# Variants of a minibinder against an ASCH domain-containing protein

The target was an ASCH domain-containing protein from Rhodobacterales.

Target sequence: MAEIEDLQETYPGAGTFQFGDSAETSAALIDLVRNSNKRATCAPLRDFKDDPDSMPVVGRIDIVADWDGHPTFVVKTVRVDEVRFCDVTENMAKADGFKDLLAWRKSTKASISRGGNHDPAMPMLFEFFSLVEDLDGRQIEEKS

Starting binder: GSKEKVETVIRLAAGPNRSQFRRIHYLFYDLRKEFGADPANAEALRRVNELTRKVFRLHSQADIEAFRAELRETLAAIR

Modelled complex:
Amino acid sequence: MAEIEDLQETYPGAGTFQFGDSAETSAALIDLVRNSNKRATCAPLRDFKDDPDSMPVVGRIDIVADWDGHPTFVVKTVRVDEVRFCDVTENMAKADGFKDLLAWRKSTKASISRGGNHDPAMPMLFEFFSLVEDLDGRQIEEKS
Amino acid sequence: GSKEKVETVIRLAAGPNRSQFRRIHYLFYDLRKEFGADPANAEALRRVNELTRKVFRLHSQADIEAFRAELRETLAAIR
Repeated sequence: MAEIEDLQETYPGAGTFQFGDSAETSAALIDLVRNSNKRATCAPLRDFKDDPDSMPVVGRIDIVADWDGHPTFVVKTVRVDEVRFCDVTENMAKADGFKDLLAWRKSTKASISRGGNHDPAMPMLFEFFSLVEDLDGRQIEEKS
Repeated sequence: GSKEKVETVIRLAAGPNRSQFRRIHYLFYDLRKEFGADPANAEALRRVNELTRKVFRLHSQADIEAFRAELRETLAAIR
């Protein structure tokens, strides 16, 4: 396996995460990074209530994996904001890769509702990231 | 310590909240460093290395329960 362990040699301390909550939603979000310049992601603050050390941290480098666990991107967290769902702006929605705020609200409310209750005043964490490497063009070799 | 970190991974792996997988990988990175620094924990290190790869394959409740069982064995191996 020339994958996560090899990347952690290149990027010491990197964790991994997946976008989305299914194969379909994960693929769609990965596509937004590549084709719609998505450079933010968000989650309800309650997702971190039982483990505050799971909070994103500015300056960390992490690996995005697809639904099958294959690395797709290396990202660096550059900003973390707490905002209410209802206070998200169009610029934040576009940074998350959506066409406009309405599209972001519809999609994000649907995602939140699959995992629990949605409330317009609920706190959200908005994590902004820079793209350190797109692994799509990388050859599959250990330690390359 | 290391036992507390393994117990935390067991708790984080209990649910389908995939945002917690980043935290699990952070903990595994720390555990690999801690176990690698102490030859008495070579078995615990081997187990954590294998488990790091399995995090991506936790698609079913059965996968999660097997993963948690392997973590309990890792906990018992810590010296």

All structures and changes in binding described here were computed predictions, not experimental observations.

## Helix 2 and the loop after helix 3

The first variant combined L12K and R22A. Binder L12, in helix 1, lay against target D51. Binder R22, in helix 2, formed salt bridges with target D62 and E127, packed against target F17, and shared a backbone hydrogen bond with target T16. Predicted binding was reduced, and the starting binder remained the parent sequence. No reliable complex emerged. Losing the arginine's charge pairing was a plausible cause, although L12K may have contributed.

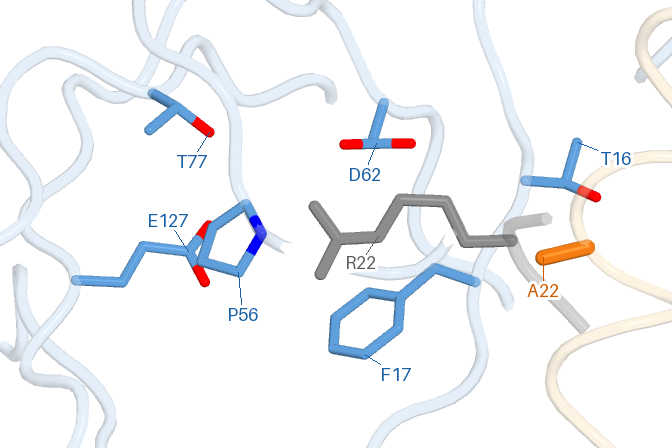
R22A near target T16, F17, D62 and E127, with the old side chain in gray, the new one in orange and target residues in blue. Only one of the repeated predictions is pictured each time, with dashes for its possible hydrogen bonds; the text goes by what most predictions agree on, which may be fewer bonds.

Next came S19W and F56V. Binder S19 only grazed target D47, while F56, in the loop after helix 3, rested on target I4, T16, A65 and G69. Predicted binding improved, and this variant became the parent sequence. V56 kept target T16 and G69 and made a backbone hydrogen bond to target Q18. W19 found no consistent partner, and binder N17 lost its hydrogen bond to the target D47 backbone. The smaller valine may have let the loop settle better, but neither replacement was tested alone.

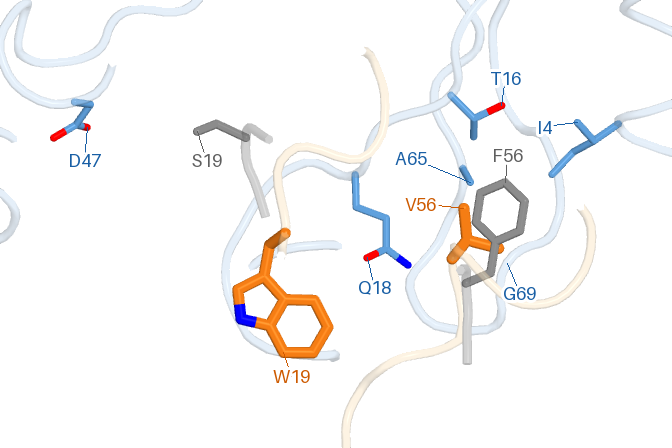
F56V and S19W with target I4, T16, Q18, D47, A65 and G69.

R22G, Y29F and R53K were then made together. Binder R22 still bridged target D62 and E127, Y29 lay on target P12 and G13, and R53 had no persistent contact. Predicted binding was greatly reduced, and the binder could not be placed with confidence. Glycine would remove the salt bridges and could also destabilize helix 2, making it the likeliest cause.

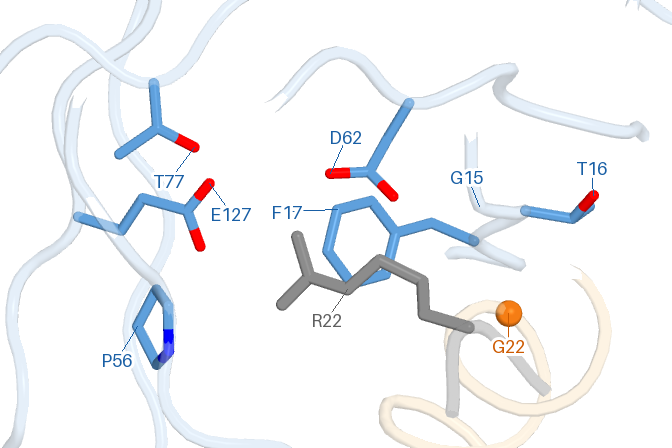
R22G with target T16, F17, D62 and E127.

Another variant carried R32N, T52H and H59W. Binder R32 hydrogen-bonded to target Q8, T52 had no stable partner, and the loop residue H59 packed against target W67 and bonded to its backbone. The result was a large reduction in predicted binding, with no dependable model of the complex. Asparagine may have been too short to reach target Q8, or tryptophan too bulky for the histidine's place.

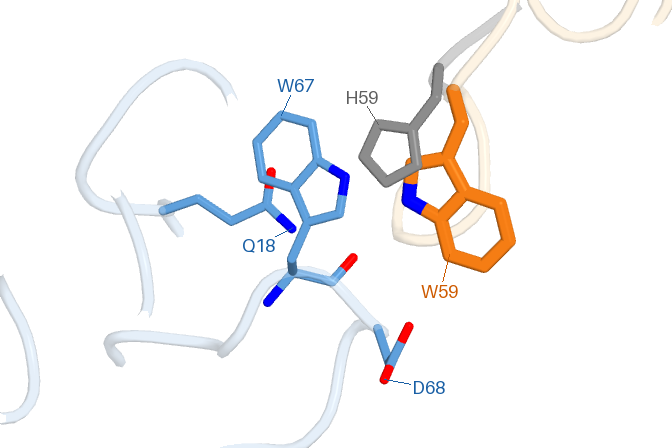
H59W, with the variant laid onto the parent's pose, beside target Q18, W67 and D68.

F21Y and R22Y changed neighbors in helix 2, where F21 touched target Q18 and R22 paired with the target's acidic side chains. Predicted binding was sharply reduced, and the binding mode was unresolved. Tyrosine offers bulk and a hydroxyl but no positive charge, so it probably could not stand in for arginine.

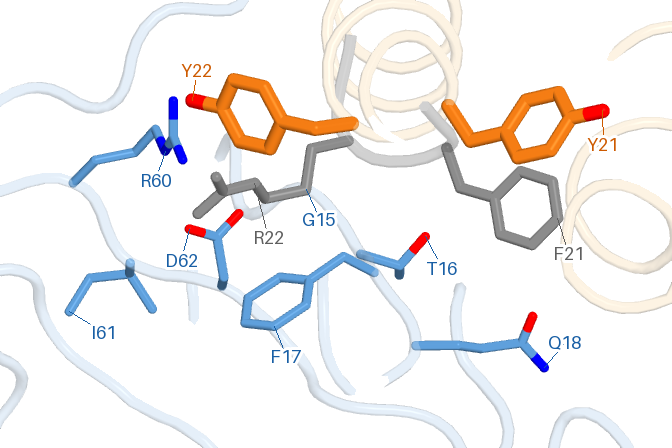
R22Y and F21Y with target T16, F17, Q18, R60 and D62.

## Helix 2 along target P12 to T16, and the flanking contacts

Y29R replaced the binder tyrosine lying on target P12 and G13, and came with D63G at a helix 4 position without steady target contact. Predicted binding was reduced. R29 touched only target G13, although binder R22 gained packing on target G15, and R23 on target D51 and S54. Aromatic rings sit well against proline, so losing that contact may have mattered, as may putting glycine in a helix.

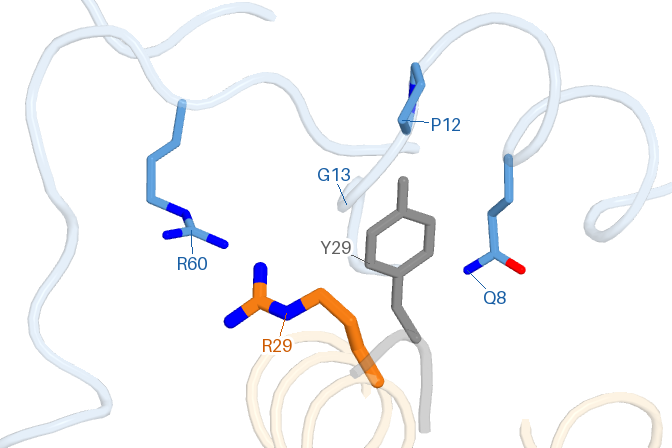
Y29R with target Q8, P12, G13 and R60.

Y29R was also combined with F21Q and H59E. The original binder residues touched target P12 and G13, Q18, and W67, respectively. Here predicted binding was greatly reduced. With no trustworthy complex, the contacts could not show why, but glutamate at binder position 59 might have been repelled by nearby target D68.

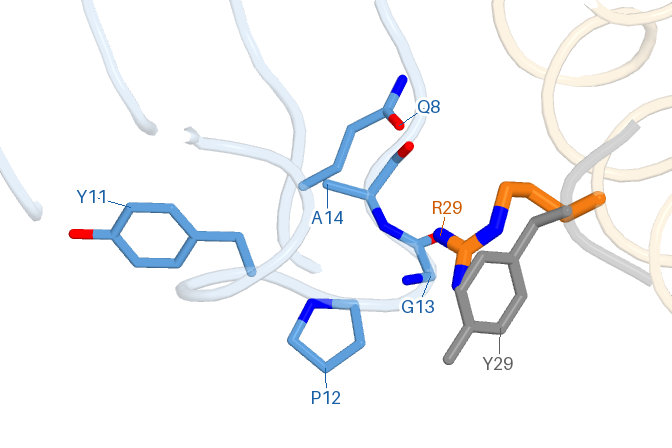
Y29R with target Q8, Y11, P12, G13 and A14.

The next replacements were R23Y, Y29I and V56L. Binder R23 formed salt bridges with target D51 and D53, Y29 covered target P12 and G13, and V56 sat against target T16 and G69. A steep reduction in predicted binding followed, and no pose was convincing. Removing a positive charge from an acidic patch was one likely cost, though the other replacements could not be excluded.

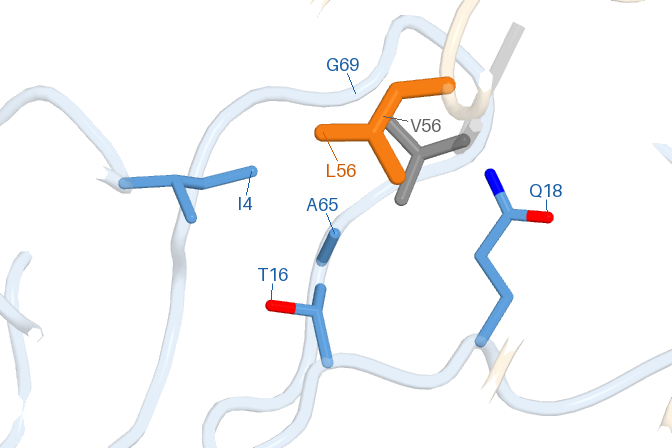
V56L, with the variant superposed on the parent's pose, among target I4, T16, Q18, A65 and G69.

Y26Q and Y29R exchanged two tyrosines on one face of helix 2. Y26 packed against target A14, G15, R60 and D62 and hydrogen-bonded to that aspartate, a turn away from Y29 on target P12 and G13. Predicted binding was reduced, and the binder's placement was uncertain. Flexible polar side chains presumably covered this stretch less well than flat rings.

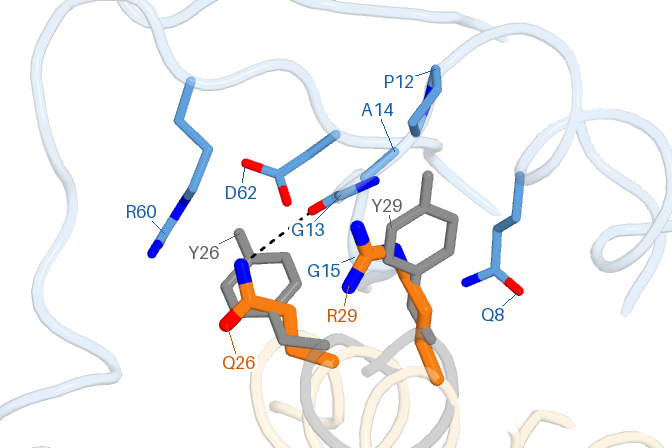
Y26Q and Y29R with target P12, G13, A14, G15, R60 and D62.

H25I and V56K altered two binder residues that met at target T16, with H25 also touching target G15 and V56 target G69. This variant showed greatly reduced predicted binding and no well-defined complex. Lysine may have brought an unpaired charge into a snug site, and branched isoleucine may have fitted the target strand less well than histidine.

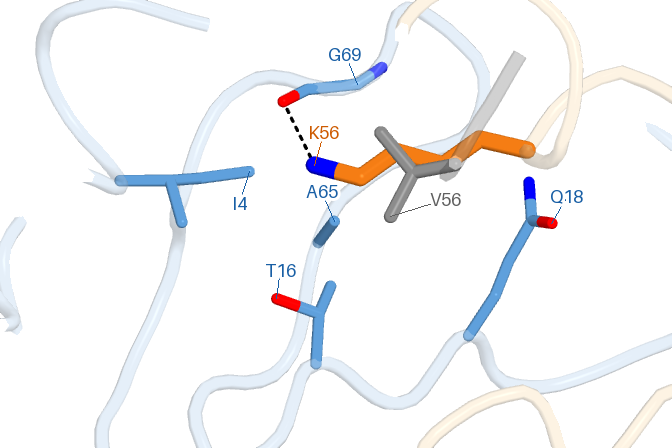
V56K with target I4, T16, Q18, A65 and G69.

L12T and Y29S put small polar residues where the binder had touched target D51 and target P12 and G13, respectively. Predicted binding was strongly reduced. No reliable pose was available, but both shorter side chains would be expected to give up packing surface.

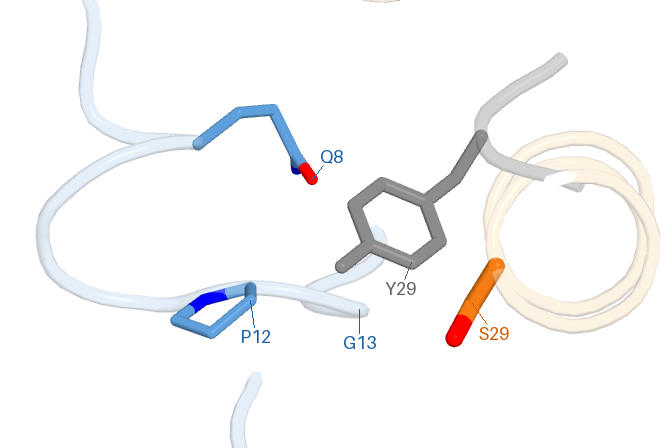
Y29S with target Q8, P12 and G13.

Y26F removed the binder hydroxyl that bonded to target D62, while H59E replaced the histidine on target W67. The pair greatly reduced predicted binding and left the complex undefined. Phenylalanine keeps the ring, so the missing hydrogen bond, the new negative charge, or both could have been responsible.

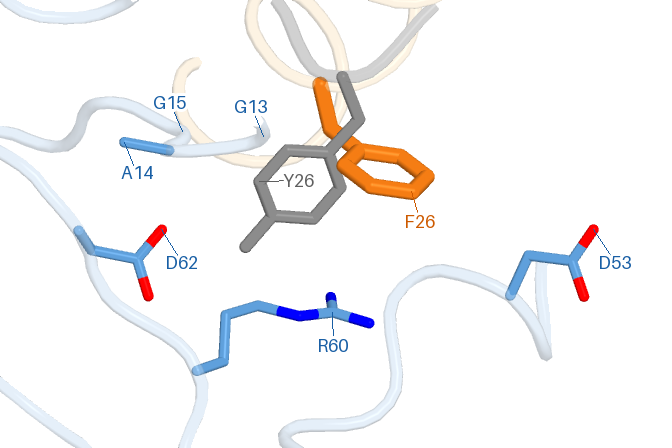
Y26F with target A14, G15, R60 and D62.

Y29R and H59E were then paired, changing the binder's contacts with target P12, G13 and W67. Predicted binding was again much reduced, without a credible pose. The earlier variant containing both had therefore not needed F21Q to fare badly. Because Y29R had cost less alongside D63G or Y26Q, H59E probably added a penalty of its own.

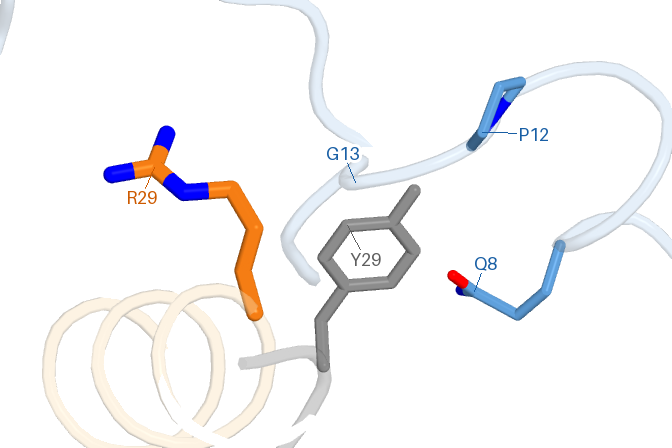
Y29R beside target Q8, P12 and G13.

## Around target F17 and the start of helix 2

F21T, R22Y and N49E came together. Binder F21 lay on target Q18, R22 engaged target F17, D62 and E127, and N49 in helix 3 just brushed target E5. Predicted binding was reduced by a wide margin, and no clear arrangement emerged. Every variant lacking R22 had lost ground, consistent with a need for its salt bridges, although it was never replaced alone.

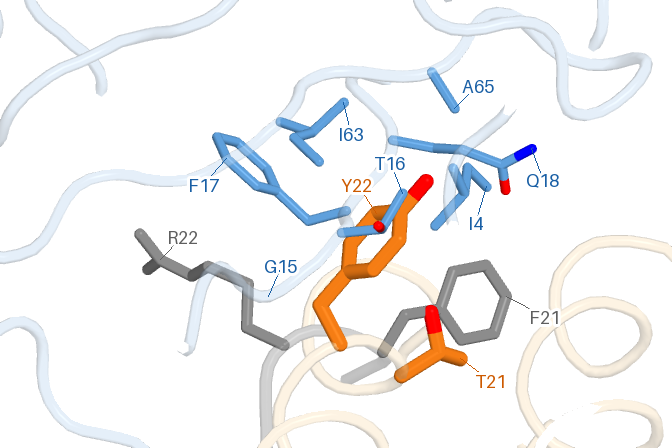
R22Y and F21T, with the variant laid onto the parent's pose, near target G15, T16, F17 and Q18.

R18Q and V56A followed. Binder R18 had no lasting contact in the parent sequence, whereas V56 packed on target T16 and G69 and bonded through its backbone to target Q18. Predicted binding was greatly improved, and both replacements were carried forward. The binder's new Q18 packed against target F17 and hydrogen-bonded to target T41, while A56 kept only the backbone bond.

Elsewhere, binder W19 now packed on target S54 and bonded to target E127, and binder R11 gained a salt bridge with target D51. Binder R22 lost its backbone bond to target T16. These changes suggested that the binder had shifted to seat the tryptophan, though either replacement could have allowed that.

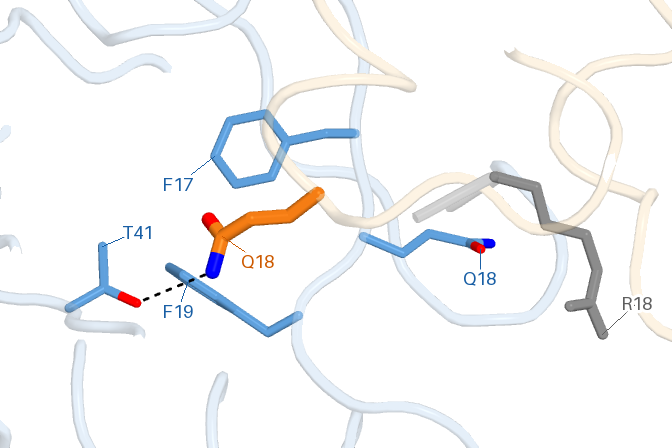
R18Q, with the old binder laid onto the new pose, beside target F17, Q18, F19 and T41.

The new parent sequence received T8L, W19F and Y29R. Binder T8 had no regular partner, and Y29 still lay on target P12 and G13. W19 sat among target A43, F48, S54, P56 and L125, hydrogen-bonded to target E127. Predicted binding was greatly reduced. F19 retained most of the packing but lost the hydrogen bond and target S54. L8 scarcely reached target D51, R29 only skimmed target G13, and binder R11 lost its salt bridge. A hydrophobic pocket with an acidic rim plausibly preferred tryptophan, whose ring NH can donate a hydrogen bond, but Y29R probably shared the cost.

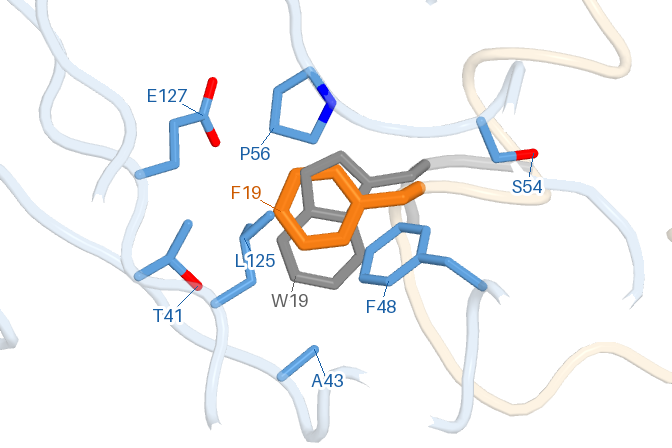
W19F among target A43, F48, S54, P56, L125 and E127.

F21Q, Y29H and A56V were made on the same parent sequence. Binder F21 now rested on target F17, Y29 touched target P12 and G13, and A56 offered only its backbone bond to target Q18. Predicted binding improved, and the variant was kept. Q21 stayed on target F17 and added a hydrogen bond to the target Q18 backbone. V56 kept its backbone bond and packed against target T16, F17 and Q18, while H29 touched only target G13. Binder R23 gained target S54 and H59 a hydrogen bond to target W67, whereas Y26 lost target A14. The added bonds and fuller loop packing may have outweighed those losses. Valine's return also hinted that R18Q, more than V56A, had driven the preceding gain.

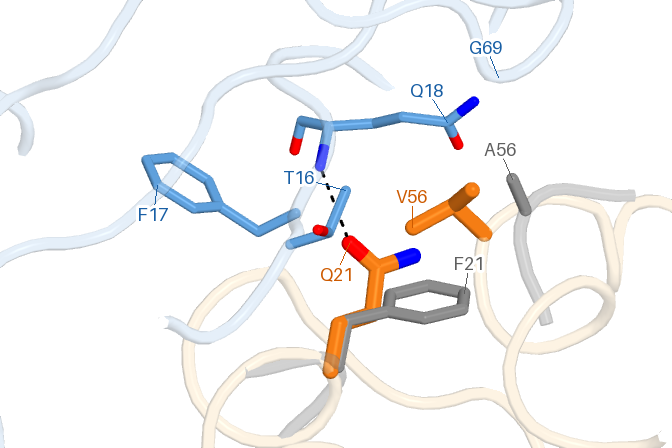
A56V and F21Q with target T16, F17, Q18 and G69.

## The whole interface

That variant was the best overall, with predicted binding greatly improved over the start. It differed from the starting binder by R18Q, S19W, F21Q, Y29H and F56V.

Final binder: GSKEKVETVIRLAAGPNQWQQRRIHYLFHDLRKEFGADPANAEALRRVNELTRKVVRLHSQADIEAFRAELRETLAAIR

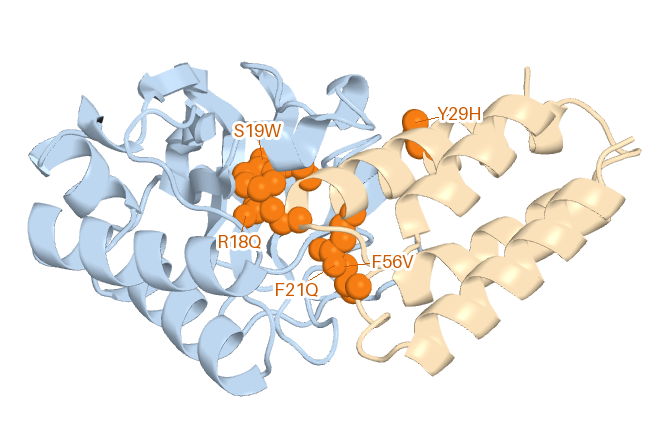
The final complex, with the target in pale blue, the binder in pale orange and side chains that differ from the start as orange spheres.

The predictions favored an interface carried by binder helix 2, although replacements always came in groups, so each preference remained an inference. At the start of that helix, they favored glutamines at 18 and 21, which packed on target F17 and hydrogen-bonded nearby, and tryptophan at 19 in the hydrophobic pocket beside target E127. Arginines at binder 22 and 23 matched target D62, E127 and D51. Flat rings suited binder 25, 26 and 29, along the target's G13 to T16 stretch, with the tyrosine at 26 also bonding to target R60 and D62.

Outside that helix, the predictions favored leucine at binder 12, a compact nonpolar residue such as valine at 56, and histidine at 59 against target W67. They argued against giving up either arginine, removing the hydrogen-bonding groups of W19 or Y26, or placing arginine at 29, lysine at 56 or glutamate at 59.